Scientist: What surface of the target does this binder cover?

Colleague: A mostly helical face of a thiamine-binding protein from Oceanidesulfovibrio. One helix ends in small residues with accessible backbone, and its neighbour carries several glutamates. The binder is a nanobody.

Scientist: Here are the sequences, numbered sequentially rather than by an antibody scheme.

Target: MSVILNISIFPLDKGENLGEYVARAMNVIKASGLPYVMGPMGTAIEGASVQEVLELAARCYAELEPDCERVYMMMNVDARKGRTEGLRTKVESVQAKMAGGTA

Starting nanobody: EVQLVESGGGLVQPGGSLRLSCAASGVTSNVFLMGWFRQAPGKGREFVATHILLGGTWRTNYADSVKGRFTISRDNAGNSVYLQMNSLRAEDTAVYYCLFMRAPSPGGPRGGEYWGQGTQVTVSS

Colleague: Every structure and binding effect here comes from computation, not experiment.

Scientist: Is the interaction likely to be reinforced by G55V, in CDR2?

Colleague: Yes, likely reinforced. Valine keeps glycine's backbone hydrogen bond to target Glu55 and adds contact with target Gln51 and Glu52, which plausibly helps here. This mutant becomes the working design, our reference for comparison.

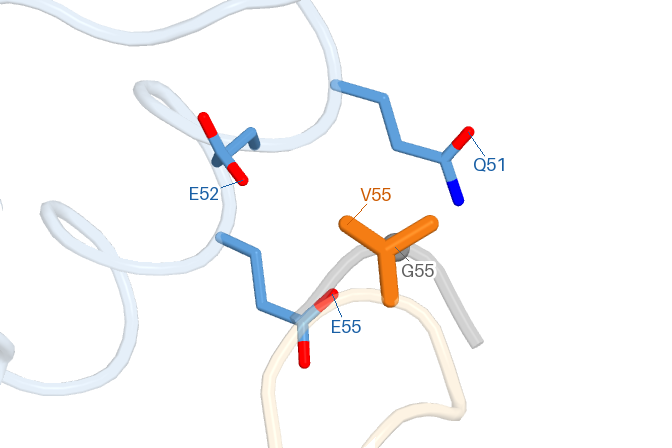
G55V, with the old residue gray, the new one orange, and target Gln51, Glu52 and Glu55 blue. The close-ups each come from a single predicted structure, whose polar contacts are dashed; some don't hold up in repeat predictions, and the text doesn't count them.

Scientist: Say we engineer P104R into CDR3. Gain, loss, or no real change?

Colleague: A predicted gain. Proline only grazes target Ala62, whereas arginine lies against target Arg24, Glu63 and Pro66 and forms a salt bridge with Glu63. That seems to outweigh the nearby positive charge of Arg24. The working design takes it up.

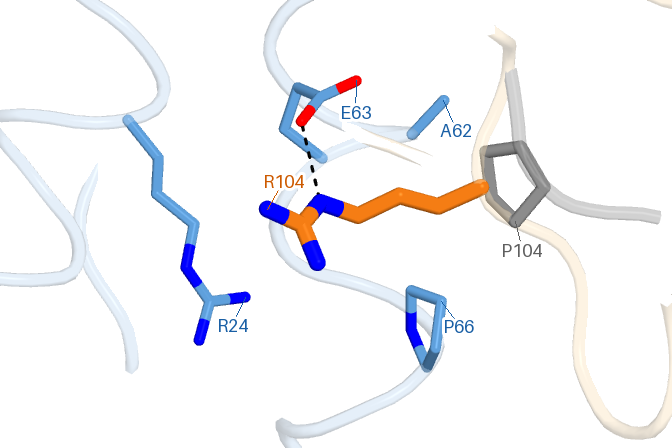
P104R with target Arg24, Ala62, Glu63 and Pro66, the old binder overlaid on the new pose.

Scientist: In what direction, if any, does I52T in CDR2 move binding?

Colleague: Sharply downward, in the prediction. Isoleucine rests against target Ser32, while the threonine mutant cannot be placed reliably. A smaller, more polar side chain may fill that space poorly. Ile52 stays.

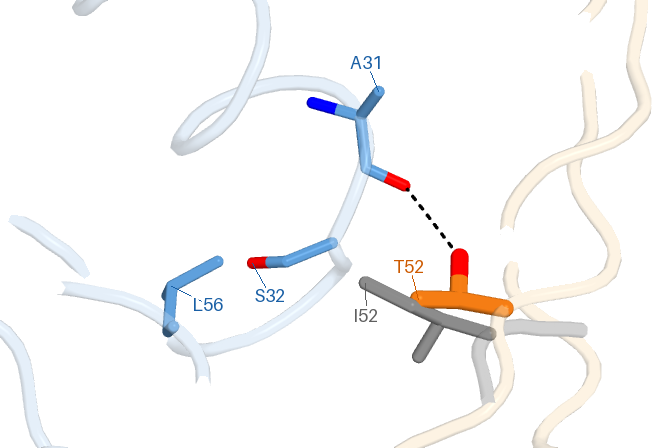
I52T beside target Ala31, Ser32 and Leu56.

Scientist: Does T50I+L99I bring stronger binding than the working design's?

Colleague: No, predicted binding weakens greatly. In CDR2, Thr50 hydrogen-bonds to the backbone of target Ala31 and contacts target Ser32. Isoleucine, lacking the hydroxyl, merely brushes both. CDR3 position 99 skims Ala31 either way. The lost bond is a plausible cause, but the substitutions aren't separated, and neither is kept.

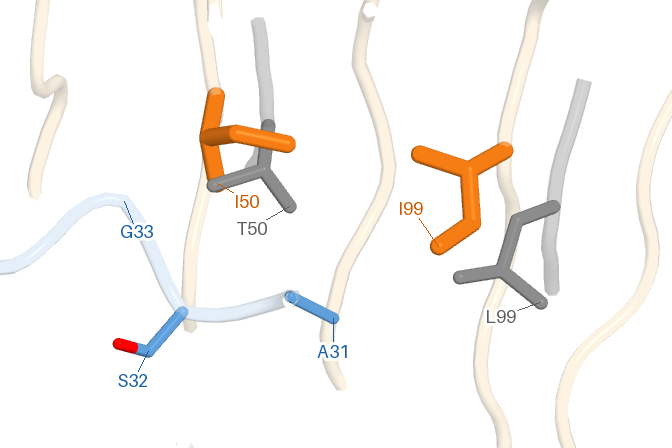
T50I+L99I near target Ala31, Ser32 and Gly33.

Scientist: Assess whether P106S, in CDR3, damages binding.

Colleague: It doesn't; computed binding is about the same. A faint contact with target Glu65 gives way to an equally faint one with target Pro66. The working design keeps proline.

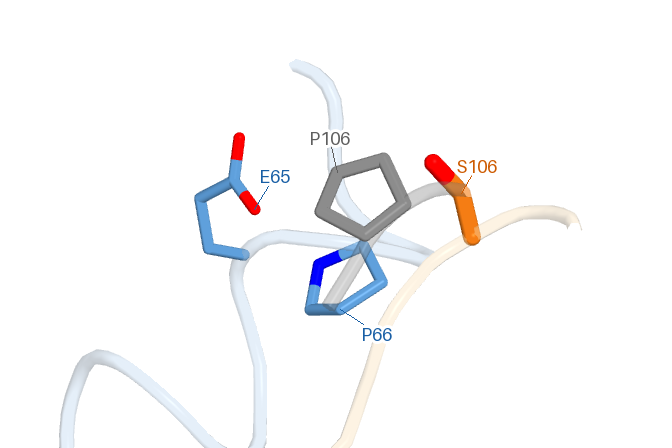
P106S with target Glu65 and Pro66.

Scientist: Does G112F, in the same loop, hurt binding?

Colleague: Yes, it is predicted to hurt. Glycine hardly reaches target Glu63, while phenylalanine lies against target Ala62, Glu63 and Pro66, and binder Arg59 gains contact with target Glu52. Those additions don't explain the loss. Gly112 stays.

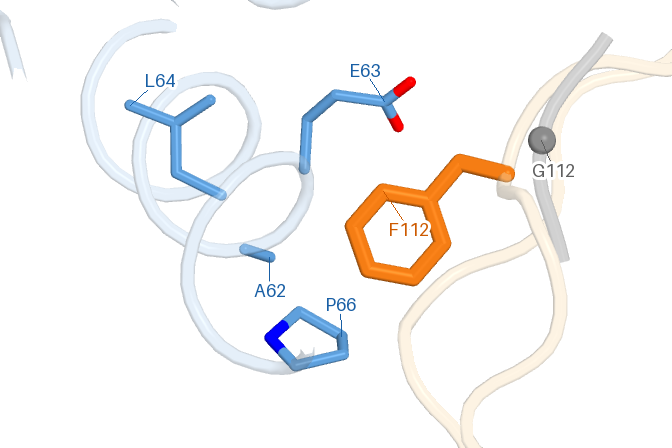
G112F beside target Ala62, Glu63, Leu64 and Pro66.

Scientist: Is I52L+R104Y likely to reinforce the interaction?

Colleague: No, it is likely undermined severely, and no dependable pose emerges. Leucine reshapes the side chain that meets target Ser32, and tyrosine cannot make arginine's salt bridge to target Glu63. Either could be responsible, and both are dropped.

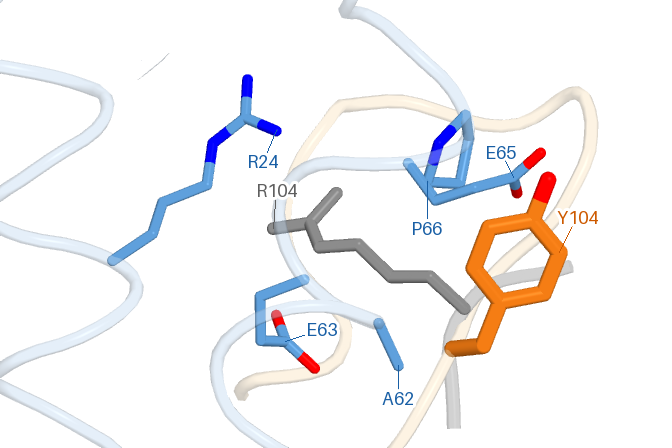
R104Y overlaid on the earlier pose, with target Arg24, Ala62, Glu63, Glu65 and Pro66.

Scientist: Say we introduce V55F+R104P. Gain, loss, or no real change?

Colleague: A large predicted loss, with the binder's placement uncertain. Restoring proline gives up the bridge to target Glu63. Yet earlier designs tolerate that proline and differ from this mutant only at position 55, so phenylalanine may be too bulky beside target Gln51 and Glu52. The working design stands.

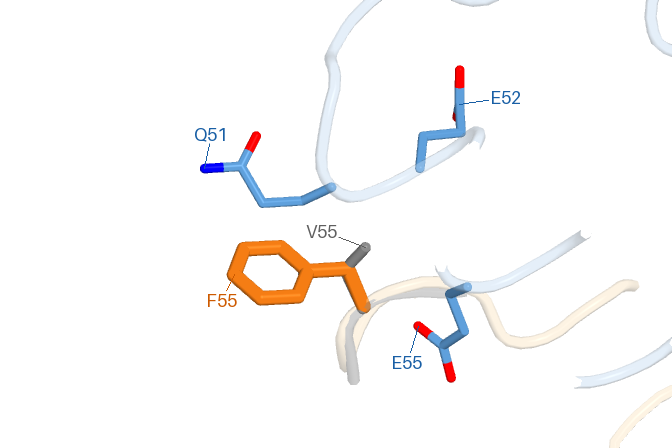
V55F near target Gln51, Glu52 and Glu55.

Scientist: Which way, if any, does V55G+G107S move binding?

Colleague: Upward, by prediction. The restored glycine loses valine's contacts and just grazes target Glu55, while CDR3 position 107 has no lasting target contact before or after. Elsewhere, binder Phe32 gains target Val28 and Glu63, and binder Leu54 trades target Glu52 for target Arg59. The binder may settle differently, though neither substitution can take the credit alone. Both enter the working design.

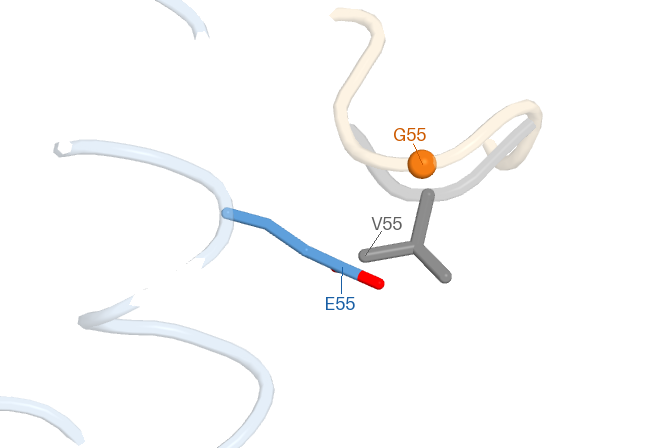
V55G with target Glu55, the old binder overlaid on the new pose.

Scientist: Does S105G, in CDR3, bring about stronger binding?

Colleague: No, modelled binding weakens greatly. Both residues only skim target Pro66. Binder Leu54 loses target Arg59, although binder Glu113 gains a hydrogen bond to target Asn27. Glycine might loosen the loop, but the local contact explains little. Ser105 stays.

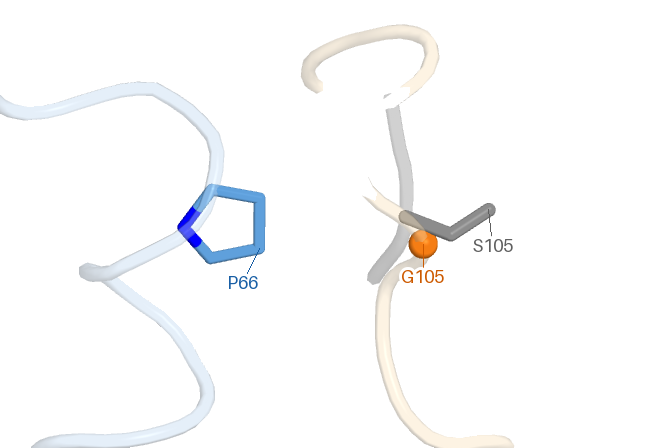
S105G beside target Pro66.

Scientist: Assess whether R102N, also in CDR3, damages binding.

Colleague: It does; predicted binding suffers badly. Arginine only brushes target Glu63, and asparagine has no steady partner. However, binder Phe32 loses target Val28, binder Leu54 loses target Arg59, and binder Arg59 loses its salt bridge to target Glu55. Arg102 may support the pose indirectly, and it is retained.

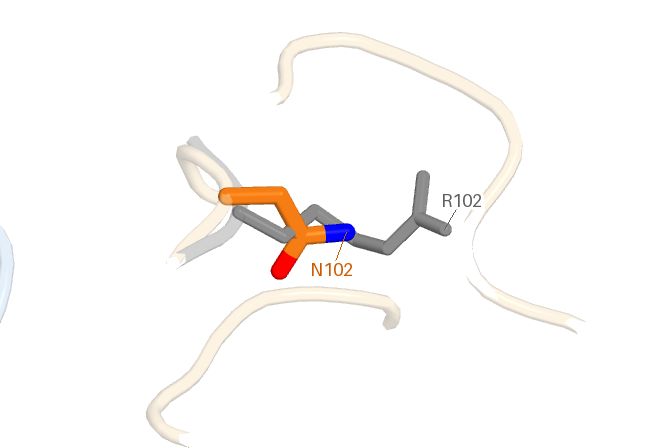
R102N, the old binder overlaid on the new pose, with no target residue close enough to draw.

Scientist: Does R59L, in the binder's CDR2, hurt binding?

Colleague: Yes, it is expected to hurt a great deal. Arginine forms salt bridges with target Glu52 and Glu55, whereas leucine simply leans on Glu52. Binder Phe32 and Leu54 also lose contacts. This acidic patch appears to want a positive partner, so arginine remains.

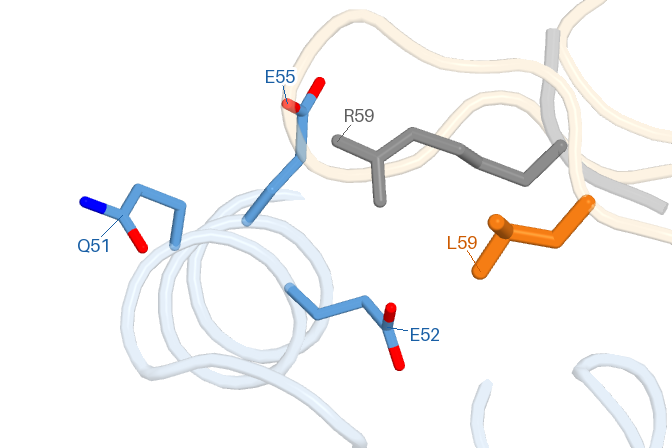
R59L with target Gln51, Glu52 and Glu55.

Scientist: Is the interaction likely to be reinforced by F32D+G55H?

Colleague: No, likely undermined heavily, with no trustworthy pose. Phe32 in CDR1 spans target Val28, Arg59 and Glu63, and aspartate swaps that ring for a negative charge near a glutamate. Histidine adds bulk where glycine grazes target Glu55. Their effects can't be separated, and neither carries forward.

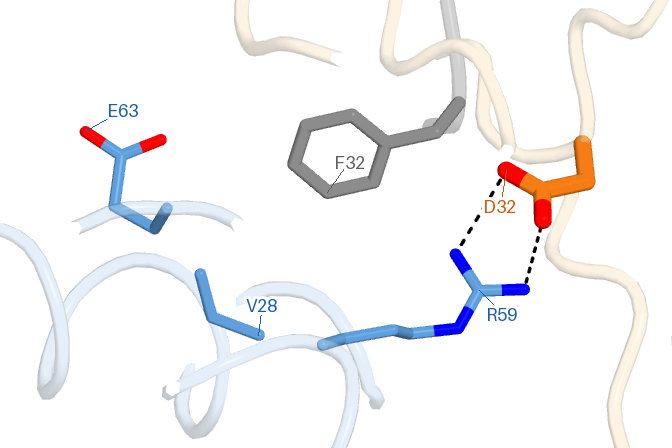
F32D among target Val28, Arg59 and Glu63.

Scientist: Say we put M101S into CDR3. Gain, loss, or no real change?

Colleague: A large computed loss. Methionine lies along target Asn27 and Val28, and the serine mutant has no reliable placement. Serine is probably too short and polar to cover that stretch of helix. Met101 stays.

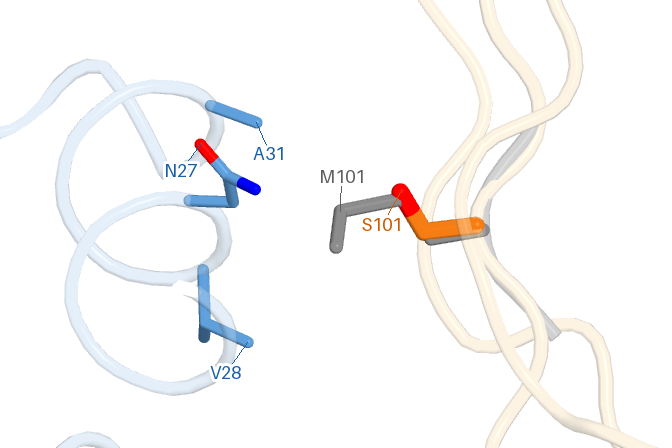
M101S overlaid on the earlier pose, with target Asn27, Val28 and Ala31.

Scientist: In what direction, if any, does L33Y+R104K move binding?

Colleague: Steeply downward, as modelled. In CDR1, tyrosine keeps leucine's contact with target Ala31 and adds a hydrogen bond to its backbone, but binder Thr50 loses its own bond there. Lysine, though still positive, holds none of arginine's contacts, and binder Phe32 leaves target Val28 and Glu63. New contacts elsewhere suggest a shifted pose, which either substitution might cause. Both are discarded.

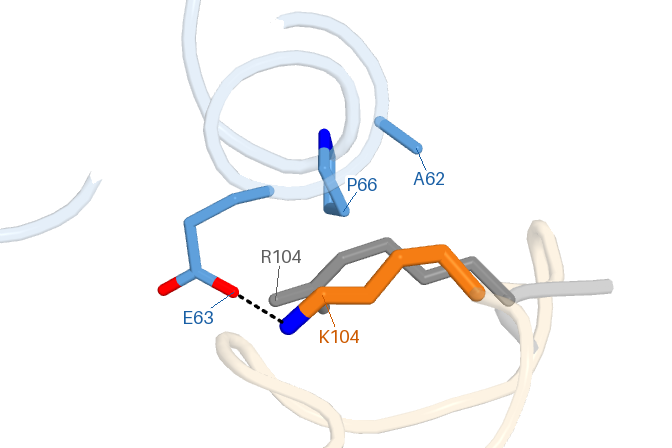
R104K with target Ala62, Glu63 and Pro66, the old binder overlaid on the new pose.

Scientist: Does R104G+E113Y, both in CDR3, give stronger binding than the working design's?

Colleague: No, predicted binding is far weaker, and the pose is unresolved. Glycine removes the side chain bridging to target Glu63, while tyrosine replaces a glutamate resting on target Asn27. The lost bridge may contribute, but tyrosine's share is unknown. Neither is adopted.

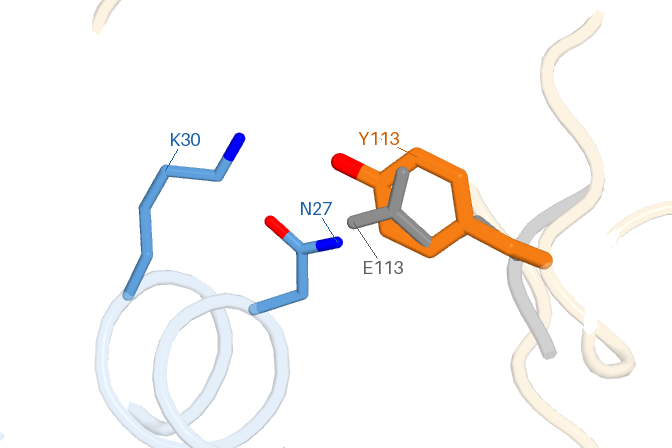
E113Y overlaid on the earlier pose, with target Asn27 and Lys30.

Scientist: Assess whether F32R damages binding.

Colleague: It does; computed binding suffers severely, and no convincing pose remains. Arginine probably cannot reproduce the ring's fit across target Val28, Arg59 and Glu63, and that target arginine may repel it. The binder keeps Phe32.

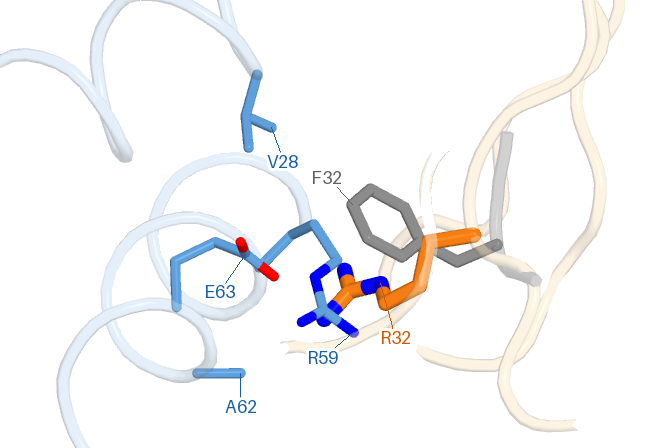
F32R overlaid on the earlier pose, with target Val28, Arg59, Ala62 and Glu63.

Scientist: Does F32V hurt binding?

Colleague: Yes, the predicted harm is large. Valine retains target Arg59 but misses Val28 and Glu63, and binder Arg59 loses its bridge to target Glu55. Being nonpolar seems insufficient without the ring's reach, so phenylalanine stays.

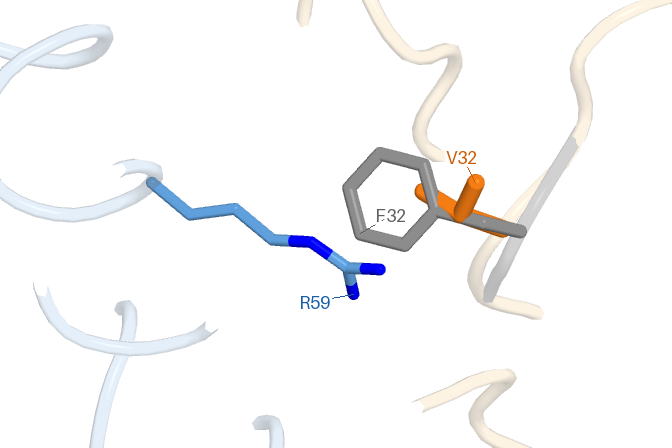
F32V with target Arg59, the old binder overlaid on the new pose.

Scientist: Is L99Y, in CDR3, likely to reinforce the interaction?

Colleague: No, it is likely left much as is. Tyrosine sits against target Ala31, which leucine only skims, and binder Glu113 exchanges its packing against target Asn27 for a hydrogen bond. The closer contact brings no clear benefit, and Leu99 stays.

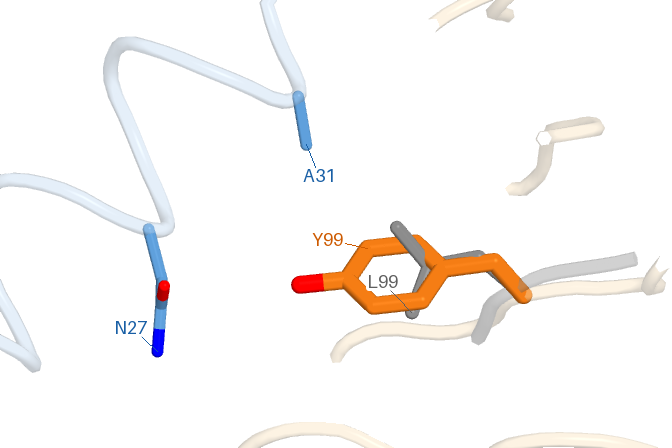
L99Y near target Asn27 and Ala31.

Scientist: Which design comes out best overall?

Colleague: The one carrying P104R+G107S, with position 55 back at glycine. It is predicted to bind far better than the start, and its interface is modelled with confidence.

Final nanobody: EVQLVESGGGLVQPGGSLRLSCAASGVTSNVFLMGWFRQAPGKGREFVATHILLGGTWRTNYADSVKGRFTISRDNAGNSVYLQMNSLRAEDTAVYYCLFMRARSPSGPRGGEYWGQGTQVTVSS

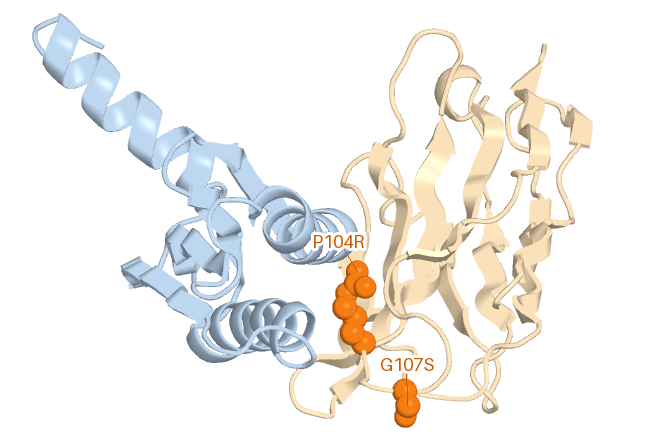
The final complex, with the target pale blue, the binder pale orange, and the P104R and G107S side chains as orange spheres.

Scientist: So what does this target want from a binder?

Colleague: The predictions favor nonpolar coverage of the helices, with arginines meeting the glutamates. On the binder, that means an aromatic Phe32, a long Met101 over target Asn27 and Val28, and Ile52 against target Ser32. Binder Arg59 pairs with target Glu52 and Glu55, and binder Arg104 with target Glu63. Binder Thr50 and Asn61 hydrogen-bond to the backbone at the helix end, and binder Leu54 lies along the acidic helix, though none of these is varied alone.

The predictions argue against shrinking or charging binder Phe32, putting small polar residues at 52 or 101, or making binder Arg59 nonpolar. They also favor keeping Arg102 and Ser105 in CDR3 despite their faint contacts, and avoiding phenylalanine at 55 and 112. Touching more of this target does not by itself improve predicted binding.